# Mutating a minibinder against a macro domain

A leucine sits just ahead of a run of glycines in a surface loop of the target, a macro domain-containing protein. It offers a hydrophobic side chain where its glycine neighbours offer only backbone.

Target sequence: MTPKITLHRGDITTDTQADAIVNAANNSLLGGGGVDGAIHRAAGPELLAECRTLNGCATGDAKATGGYQLPATYVIHTVGPVYHDGTRDEAELLASAYRRSIEVAAEIGAARVAFPSISTGVYRYPLAEAAQIAIQTVTAAMAQHPQVIEARFWLFSDQSFEAFDAALTTTADPRDR

The starting minibinder, 63 residues long: MIEFTDEELDELSDRASVYEADNLDDPEKVKIAKHVILYVYGENFGNESEEAFKVAVAFALSQ

Co-folded model of the target and the binder:
Amino acid sequence: MTPKITLHRGDITTDTQADAIVNAANNSLLGGGGVDGAIHRAAGPELLAECRTLNGCATGDAKATGGYQLPATYVIHTVGPVYHDGTRDEAELLASAYRRSIEVAAEIGAARVAFPSISTGVYRYPLAEAAQIAIQTVTAAMAQHPQVIEARFWLFSDQSFEAFDAALTTTADPRDR
Amino acid sequence: MIEFTDEELDELSDRASVYEADNLDDPEKVKIAKHVILYVYGENFGNESEEAFKVAVAFALSQ
Repeated sequence: MTPKITLHRGDITTDTQADAIVNAANNSLLGGGGVDGAIHRAAGPELLAECRTLNGCATGDAKATGGYQLPATYVIHTVGPVYHDGTRDEAELLASAYRRSIEVAAEIGAARVAFPSISTGVYRYPLAEAAQIAIQTVTAAMAQHPQVIEARFWLFSDQSFEAFDAALTTTADPRDR
Repeated sequence: MIEFTDEELDELSDRASVYEADNLDDPEKVKIAKHVILYVYGENFGNESEEAFKVAVAFALSQ
């Protein structure tokens, strides 16, 4: 069965269809800028209080919390790599962040999961490469966890939307292997 | 008195996040990063808020 992946322009905190939204978090899980800040502001202060009890999260891993004031029931906090030159396992760590997020979603019973573009902001992962990894990894992970029926990517810019759209086209074509 | 705009606070927290990720094997650098992140978005770190503020200002100035 082919996994359902959908692309959306805008702010992930407004998603009313997702059971869980994924936060592009830092290793401390204590808040940040970008999507992390937006999620914390929209969820309210109880989100940070729960995050403090988790004692951080390793790069490439994911942990769930409640969604509090967000429409989504859960937040899945995942930590992607800081990109340097691609020789420090960045591709494997980024894939792991997406894979672990789907695994956690399956564990908590979240059928529809919203994603940002992980690591492509201040962590500087090259956008086209990150989009390919995201789509390929989420496709494979959802095949292993059929209770996750939709991945909803929220992409803030035209550039990120185009990169993810290209990645969807590429993953559907057998020649792109 | 130093005051940060919302944008400056976001950038400070982002810088601290990268600093943490690049220095995970150094507990003192991780502690600095956590103080800065908590100053921006969290409750007072388990120590006095004056110390967290001083750490955040020093980190901001370090470029």

That leucine is the target's L30. The binder's second helix lies against it, while the first runs past target N26 to S28, the glycines, V122 and Y123. All structures and binding effects here are computed, not measured.

## Design 1: S13R

Binder S13, in the first helix, rests against target G32. The S13R variant is predicted to bind less strongly than the starting design. Arginine keeps that contact but comes near target R41, so repulsion between positive charges is a likely cause.

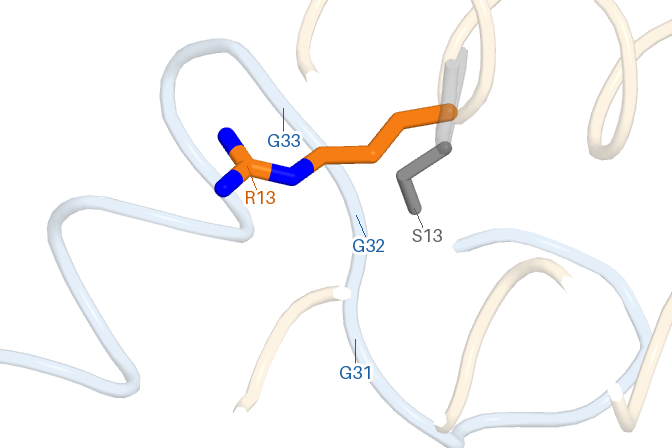
S13R beside target G31, G32 and G33, with the old side chain gray, the new one orange and target residues blue. Here and below, any dashes link polar atoms that lie close in one sampled model; only those that persist from model to model count as bonds in the text.

## Design 2: L38K

Binder L38, in the second helix, lies against target L30. Introduced into the binder, L38K gives a predicted affinity that is severely compromised. The variant has no reliable placement on the target, plausibly because a charged side chain is a poor partner for leucine.

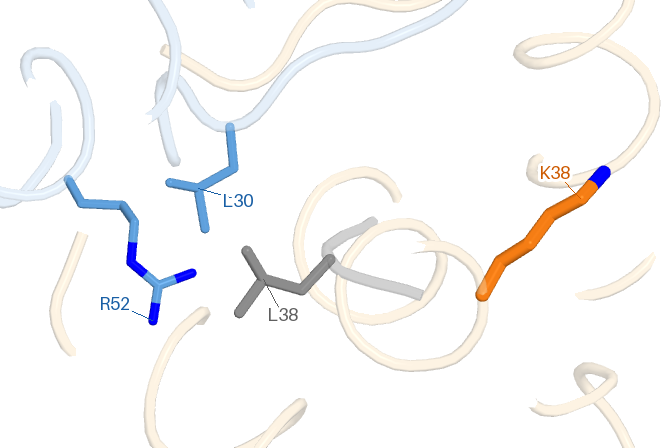
L38K, overlaid on the earlier design's pose, with target L30 and R52.

## Design 3: K34E, I37F and N44R

In the binder's second helix, K34 touches target S28, I37 meets L30 and G31, and N44 grazes R52. The triple substitution enhances predicted affinity, making this the best design so far.

E34 hydrogen-bonds to target S28 and touches L30, while F37 spreads across N26, S28 and L30. Binder E20 gains hydrogen bonds and F45 reaches target R41, although binder D14 loses its bond to G33 and S17 its packing against N26. The gains may outweigh these losses and R44's approach to the like-charged target R41, but no single mutation can take the credit. All three carry forward.

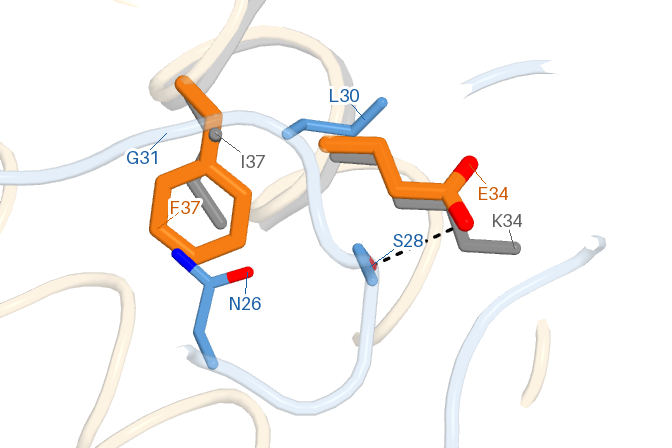
I37F and K34E with target N26, S28, L30 and G31.

## Design 4: D22E

Binder D22 hydrogen-bonds to target H84. With D22E, predicted binding stays about where it was, and the mutation is not kept. The longer glutamate touches H84 without bonding to it, suggesting that this hydrogen bond contributes little.

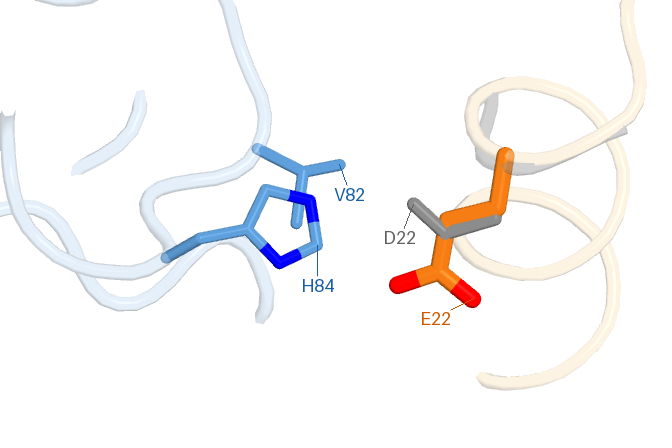
D22E with target V82 and H84.

## Design 5: E20Y and E34Q

Binder E20 hydrogen-bonds to target N27 and S28, while E34 bonds to S28 and touches L30. Introduce E20Y and E34Q, and you get a steep decline in predicted binding.

Both new residues still touch the loop, but neither hydrogen-bonds to it, and binder L38 loses contact with target R52. Tyrosine's bulk or the loss of both glutamates could be responsible.

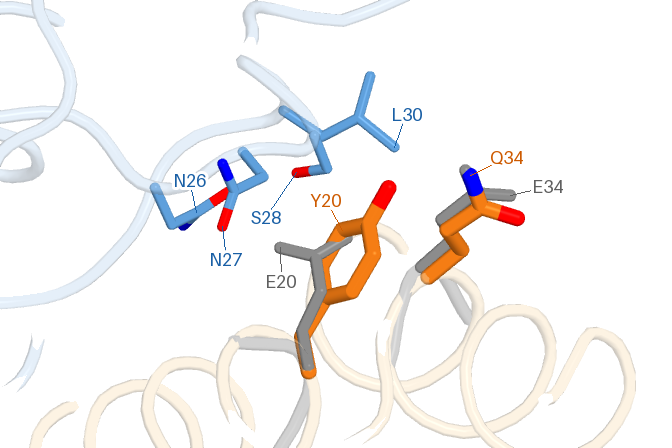
E20Y and E34Q with target N26, N27, S28 and L30.

## Design 6: E20L

Binder E20, with its hydrogen bonds to target N27 and S28, now changes alone. Relative to the best design so far, predicted affinity following E20L is roughly maintained, and Design 3 stays.

Leucine lies against the same residues without those bonds, and binder D22 loses its bond to target H84. Burying a carboxylate costs it its surrounding water, which may explain why simple packing does about as well.

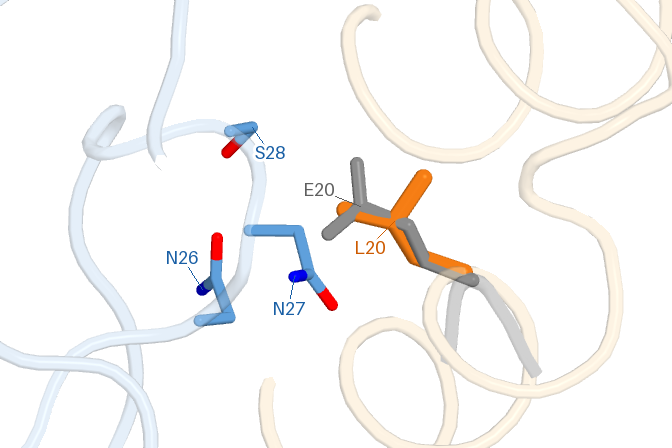
E20L with target N26, N27 and S28.

## Design 7: S13H and E20L

Binder S13 touches target G32, and E20 bonds to N27 and S28. The variant carrying S13H and E20L is expected to bind far less strongly.

H13 adds packing and a backbone hydrogen bond at target G33, binder V40 reaches G32, and L20 sits as it did before. These added contacts do not explain the decline. Since E20L alone is about neutral, suspicion falls on histidine, which, like arginine, may be too large beside the glycines.

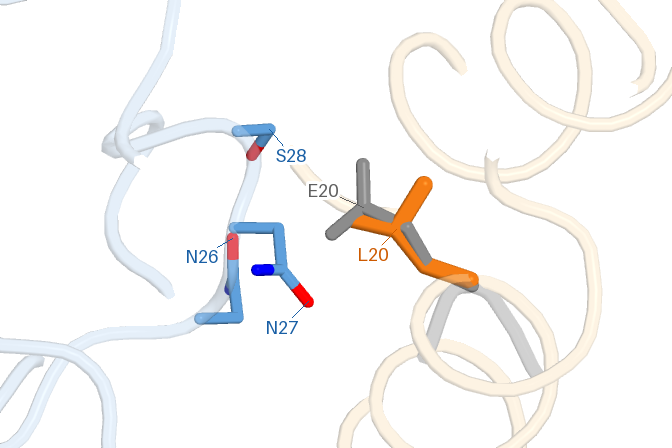
E20L, one of this pair of mutations, with target N26, N27 and S28.

## Design 8: V18W and F37N

Binder V18 meets target V122 and Y123, while F37 covers N26, S28 and L30. Together, V18W and F37N give a much poorer computed affinity.

The binder shifts: W18 touches target V122 and R124, and N37 bonds to the backbone of G31. Binder S13 and D14 gain hydrogen bonds to the glycines, but they and S17 lose packing contacts. Either an oversized tryptophan or the missing phenyl ring could disturb the fit.

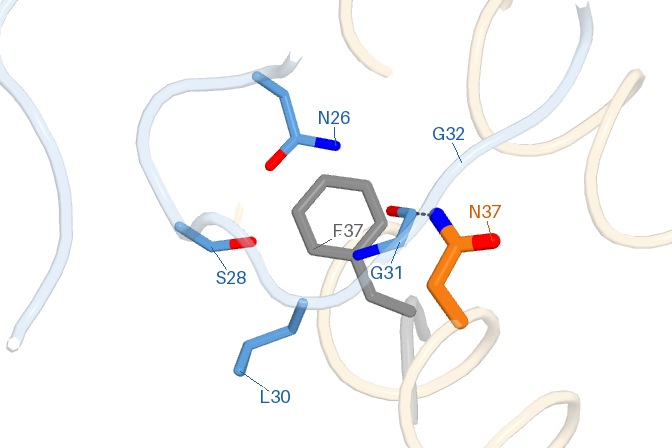
F37N with target N26, S28, L30, G31 and G32.

## Design 9: S17D and L24P

Binder S17 sits against target Y123, and L24, in the loop after the first helix, against N27. Substituting S17D and L24P sharply reduces predicted affinity.

No dependable bound arrangement emerges. Aspartate may bury a charge, or proline may distort the loop, and this design cannot separate the two.

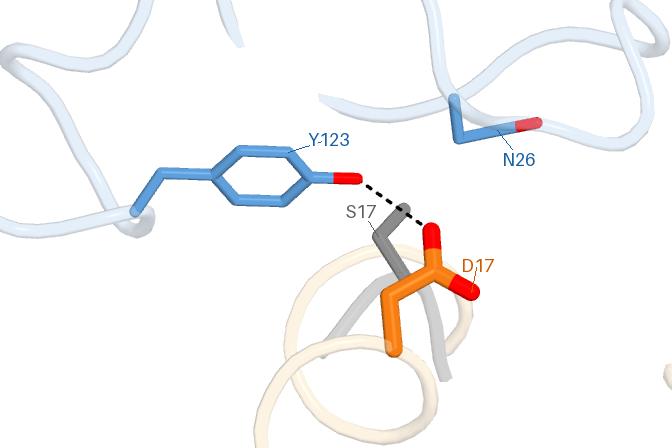
S17D with target N26 and Y123.

## Design 10: A21S

Binder A21 only brushes target N27 and V82. What happens to predicted binding with A21S is that it drops steeply.

The binder's position becomes uncertain, and alanine's light contacts do not explain so large an effect. Serine favors helices less than alanine does, and its hydroxyl might lack a partner here.

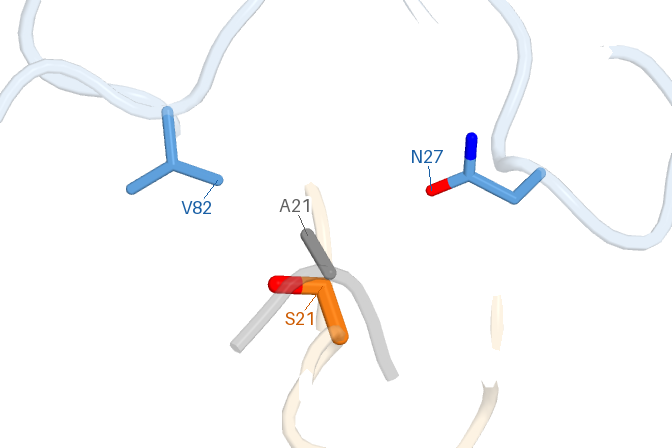
A21S, overlaid on the earlier design's pose, with target N27 and V82.

## Design 11: D14R and V30S

Binder D14 contacts target V122, and V30 skims S28. Introduce D14R and V30S, and the result is a large decline in modelled binding.

R14 still touches V122, while S30 makes no lasting contact. These small differences leave the result unexplained, though the charge reversal or altered packing within the binder could matter.

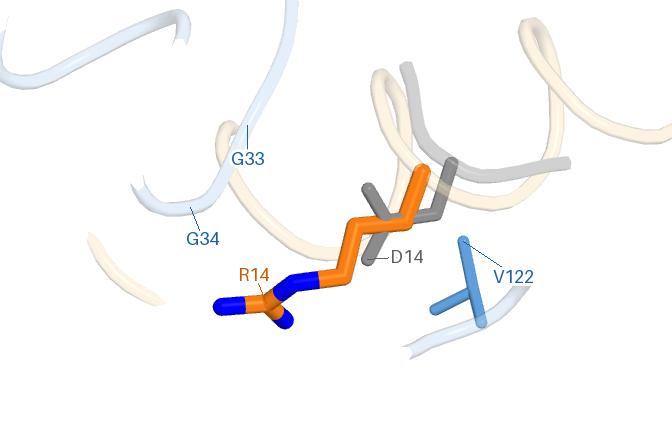
D14R with target G33, G34 and V122.

## Design 12: E34R, F37V and F45M

Binder E34 bonds to target S28, F37 spans N26, S28 and L30, and F45 leans on R41. Following E34R, F37V and F45M, expected affinity decreases relative to the best design so far.

R34 bonds to the backbone of target N27, V37 touches L30 and G31, and M45 loses hold of R41. Binder S17 regains packing on N26, but S13 leaves G32 and E20 loses some hydrogen bonds. Reduced aromatic coverage is one plausible cause.

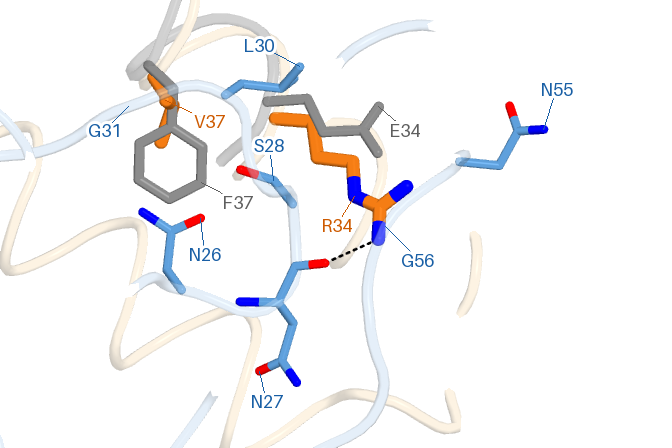
F37V and E34R with target N26, N27, S28, L30, G31, N55 and G56.

## Design 13: L24H

Binder L24 rests on target N27. The L24H variant is predicted to bind less strongly. Histidine makes no persistent target contact, suggesting that leucine supplies useful packing even against a polar residue.

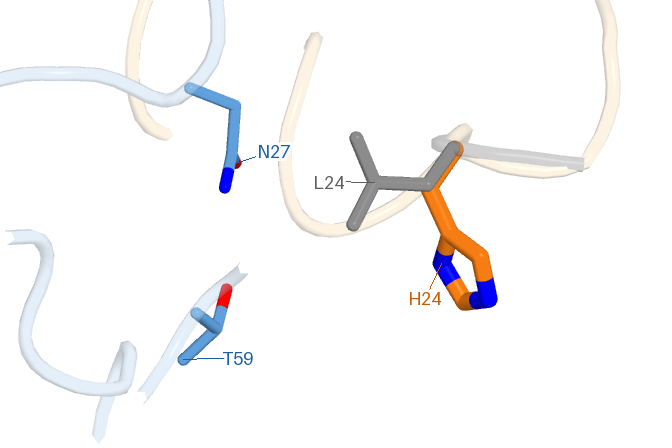
L24H with target N27 and T59.

## Design 14: E20L and N47G

Binder E20 bonds to target N27 and S28, while N47, in a binder loop, has no regular target partner. Introduced together, E20L and N47G give an improved predicted affinity, and both enter the best design so far.

The contacts change just as with E20L alone, which is about neutral. That points to N47G, at least in this pairing. Glycine may let the loop turn with less strain.

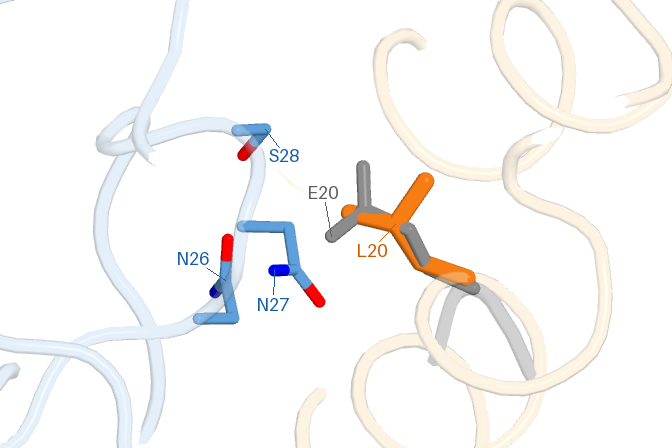
E20L beside target N26, N27 and S28.

## Design 15: A52D

Binder A52, in the third helix, makes no sustained contact with the target. The A52D substitution enhances predicted affinity and is carried forward.

Aspartate makes no such contact either, so the interface offers no direct explanation. An effect on the binder's fold or on long-range electrostatics is possible.

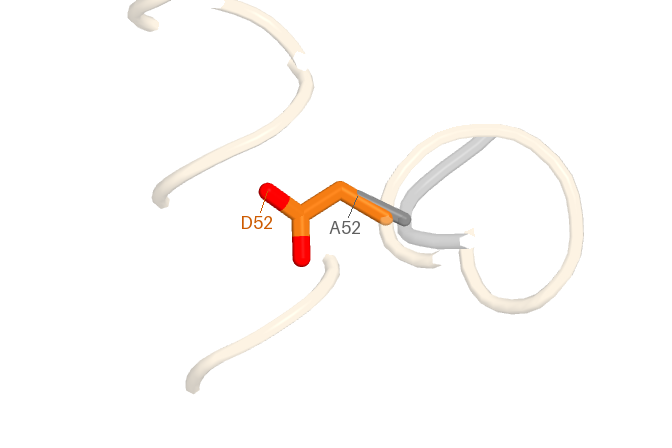
A52D, with no target residue close enough to be drawn.

## Design 16: D14W, L24N and L38E

Binder D14 touches target V122, L24 meets N27, and L38 lies against L30 and R52. With D14W, L24N and L38E, predicted binding goes down sharply.

W14 spreads over target G33, G34 and V122, while N24 scarcely reaches N27. E38 forms a salt bridge with R52 but leaves L30. Losing the two leucines probably outweighs the new contacts, in keeping with L38K and L24H, although tryptophan may contribute too.

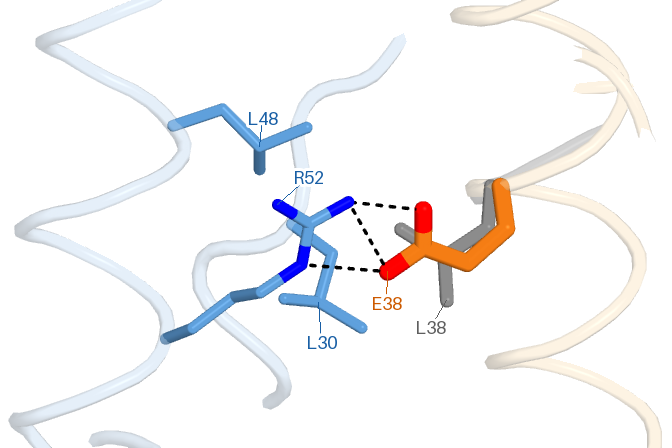
L38E with target L30, L48 and R52.

## The overall best design

Design 15 is the best overall, and is predicted to bind far better than the start. It carries E20L, K34E, I37F, N44R, N47G and A52D.

Its sequence: MIEFTDEELDELSDRASVYLADNLDDPEKVKIAEHVFLYVYGERFGGESEEDFKVAVAFALSQ

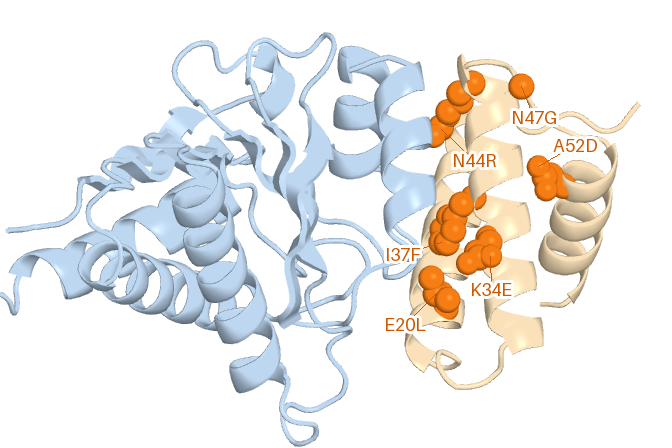
The whole final complex, with the target pale blue, the binder pale orange and side chains that differ from the start as orange spheres.

## What this target wants from a binder

The predictions favor hydrophobic cover over the target loop from N26 to L30. Binder L38 against L30 and L24 against N27 have the clearest support. An aromatic F37 and an acidic E34 are also favored, though tested only in combinations, and position 20 accepts leucine or glutamate. Around this core, binder D14, S17 and V18 meet target V122 and Y123, binder Y41 meets H40 and L48, and F45 meets target R41, but their individual contributions are untested.

The predictions also favor keeping a small serine at binder position 13 and alanine at 21. Away from the interface, they prefer aspartate at 52 and, alongside L20, glycine at 47. They argue against bulk at 13, charge at 38 and polar replacements at 24, and they suggest that an extra hydrogen bond or salt bridge is poor compensation for lost packing on target L30.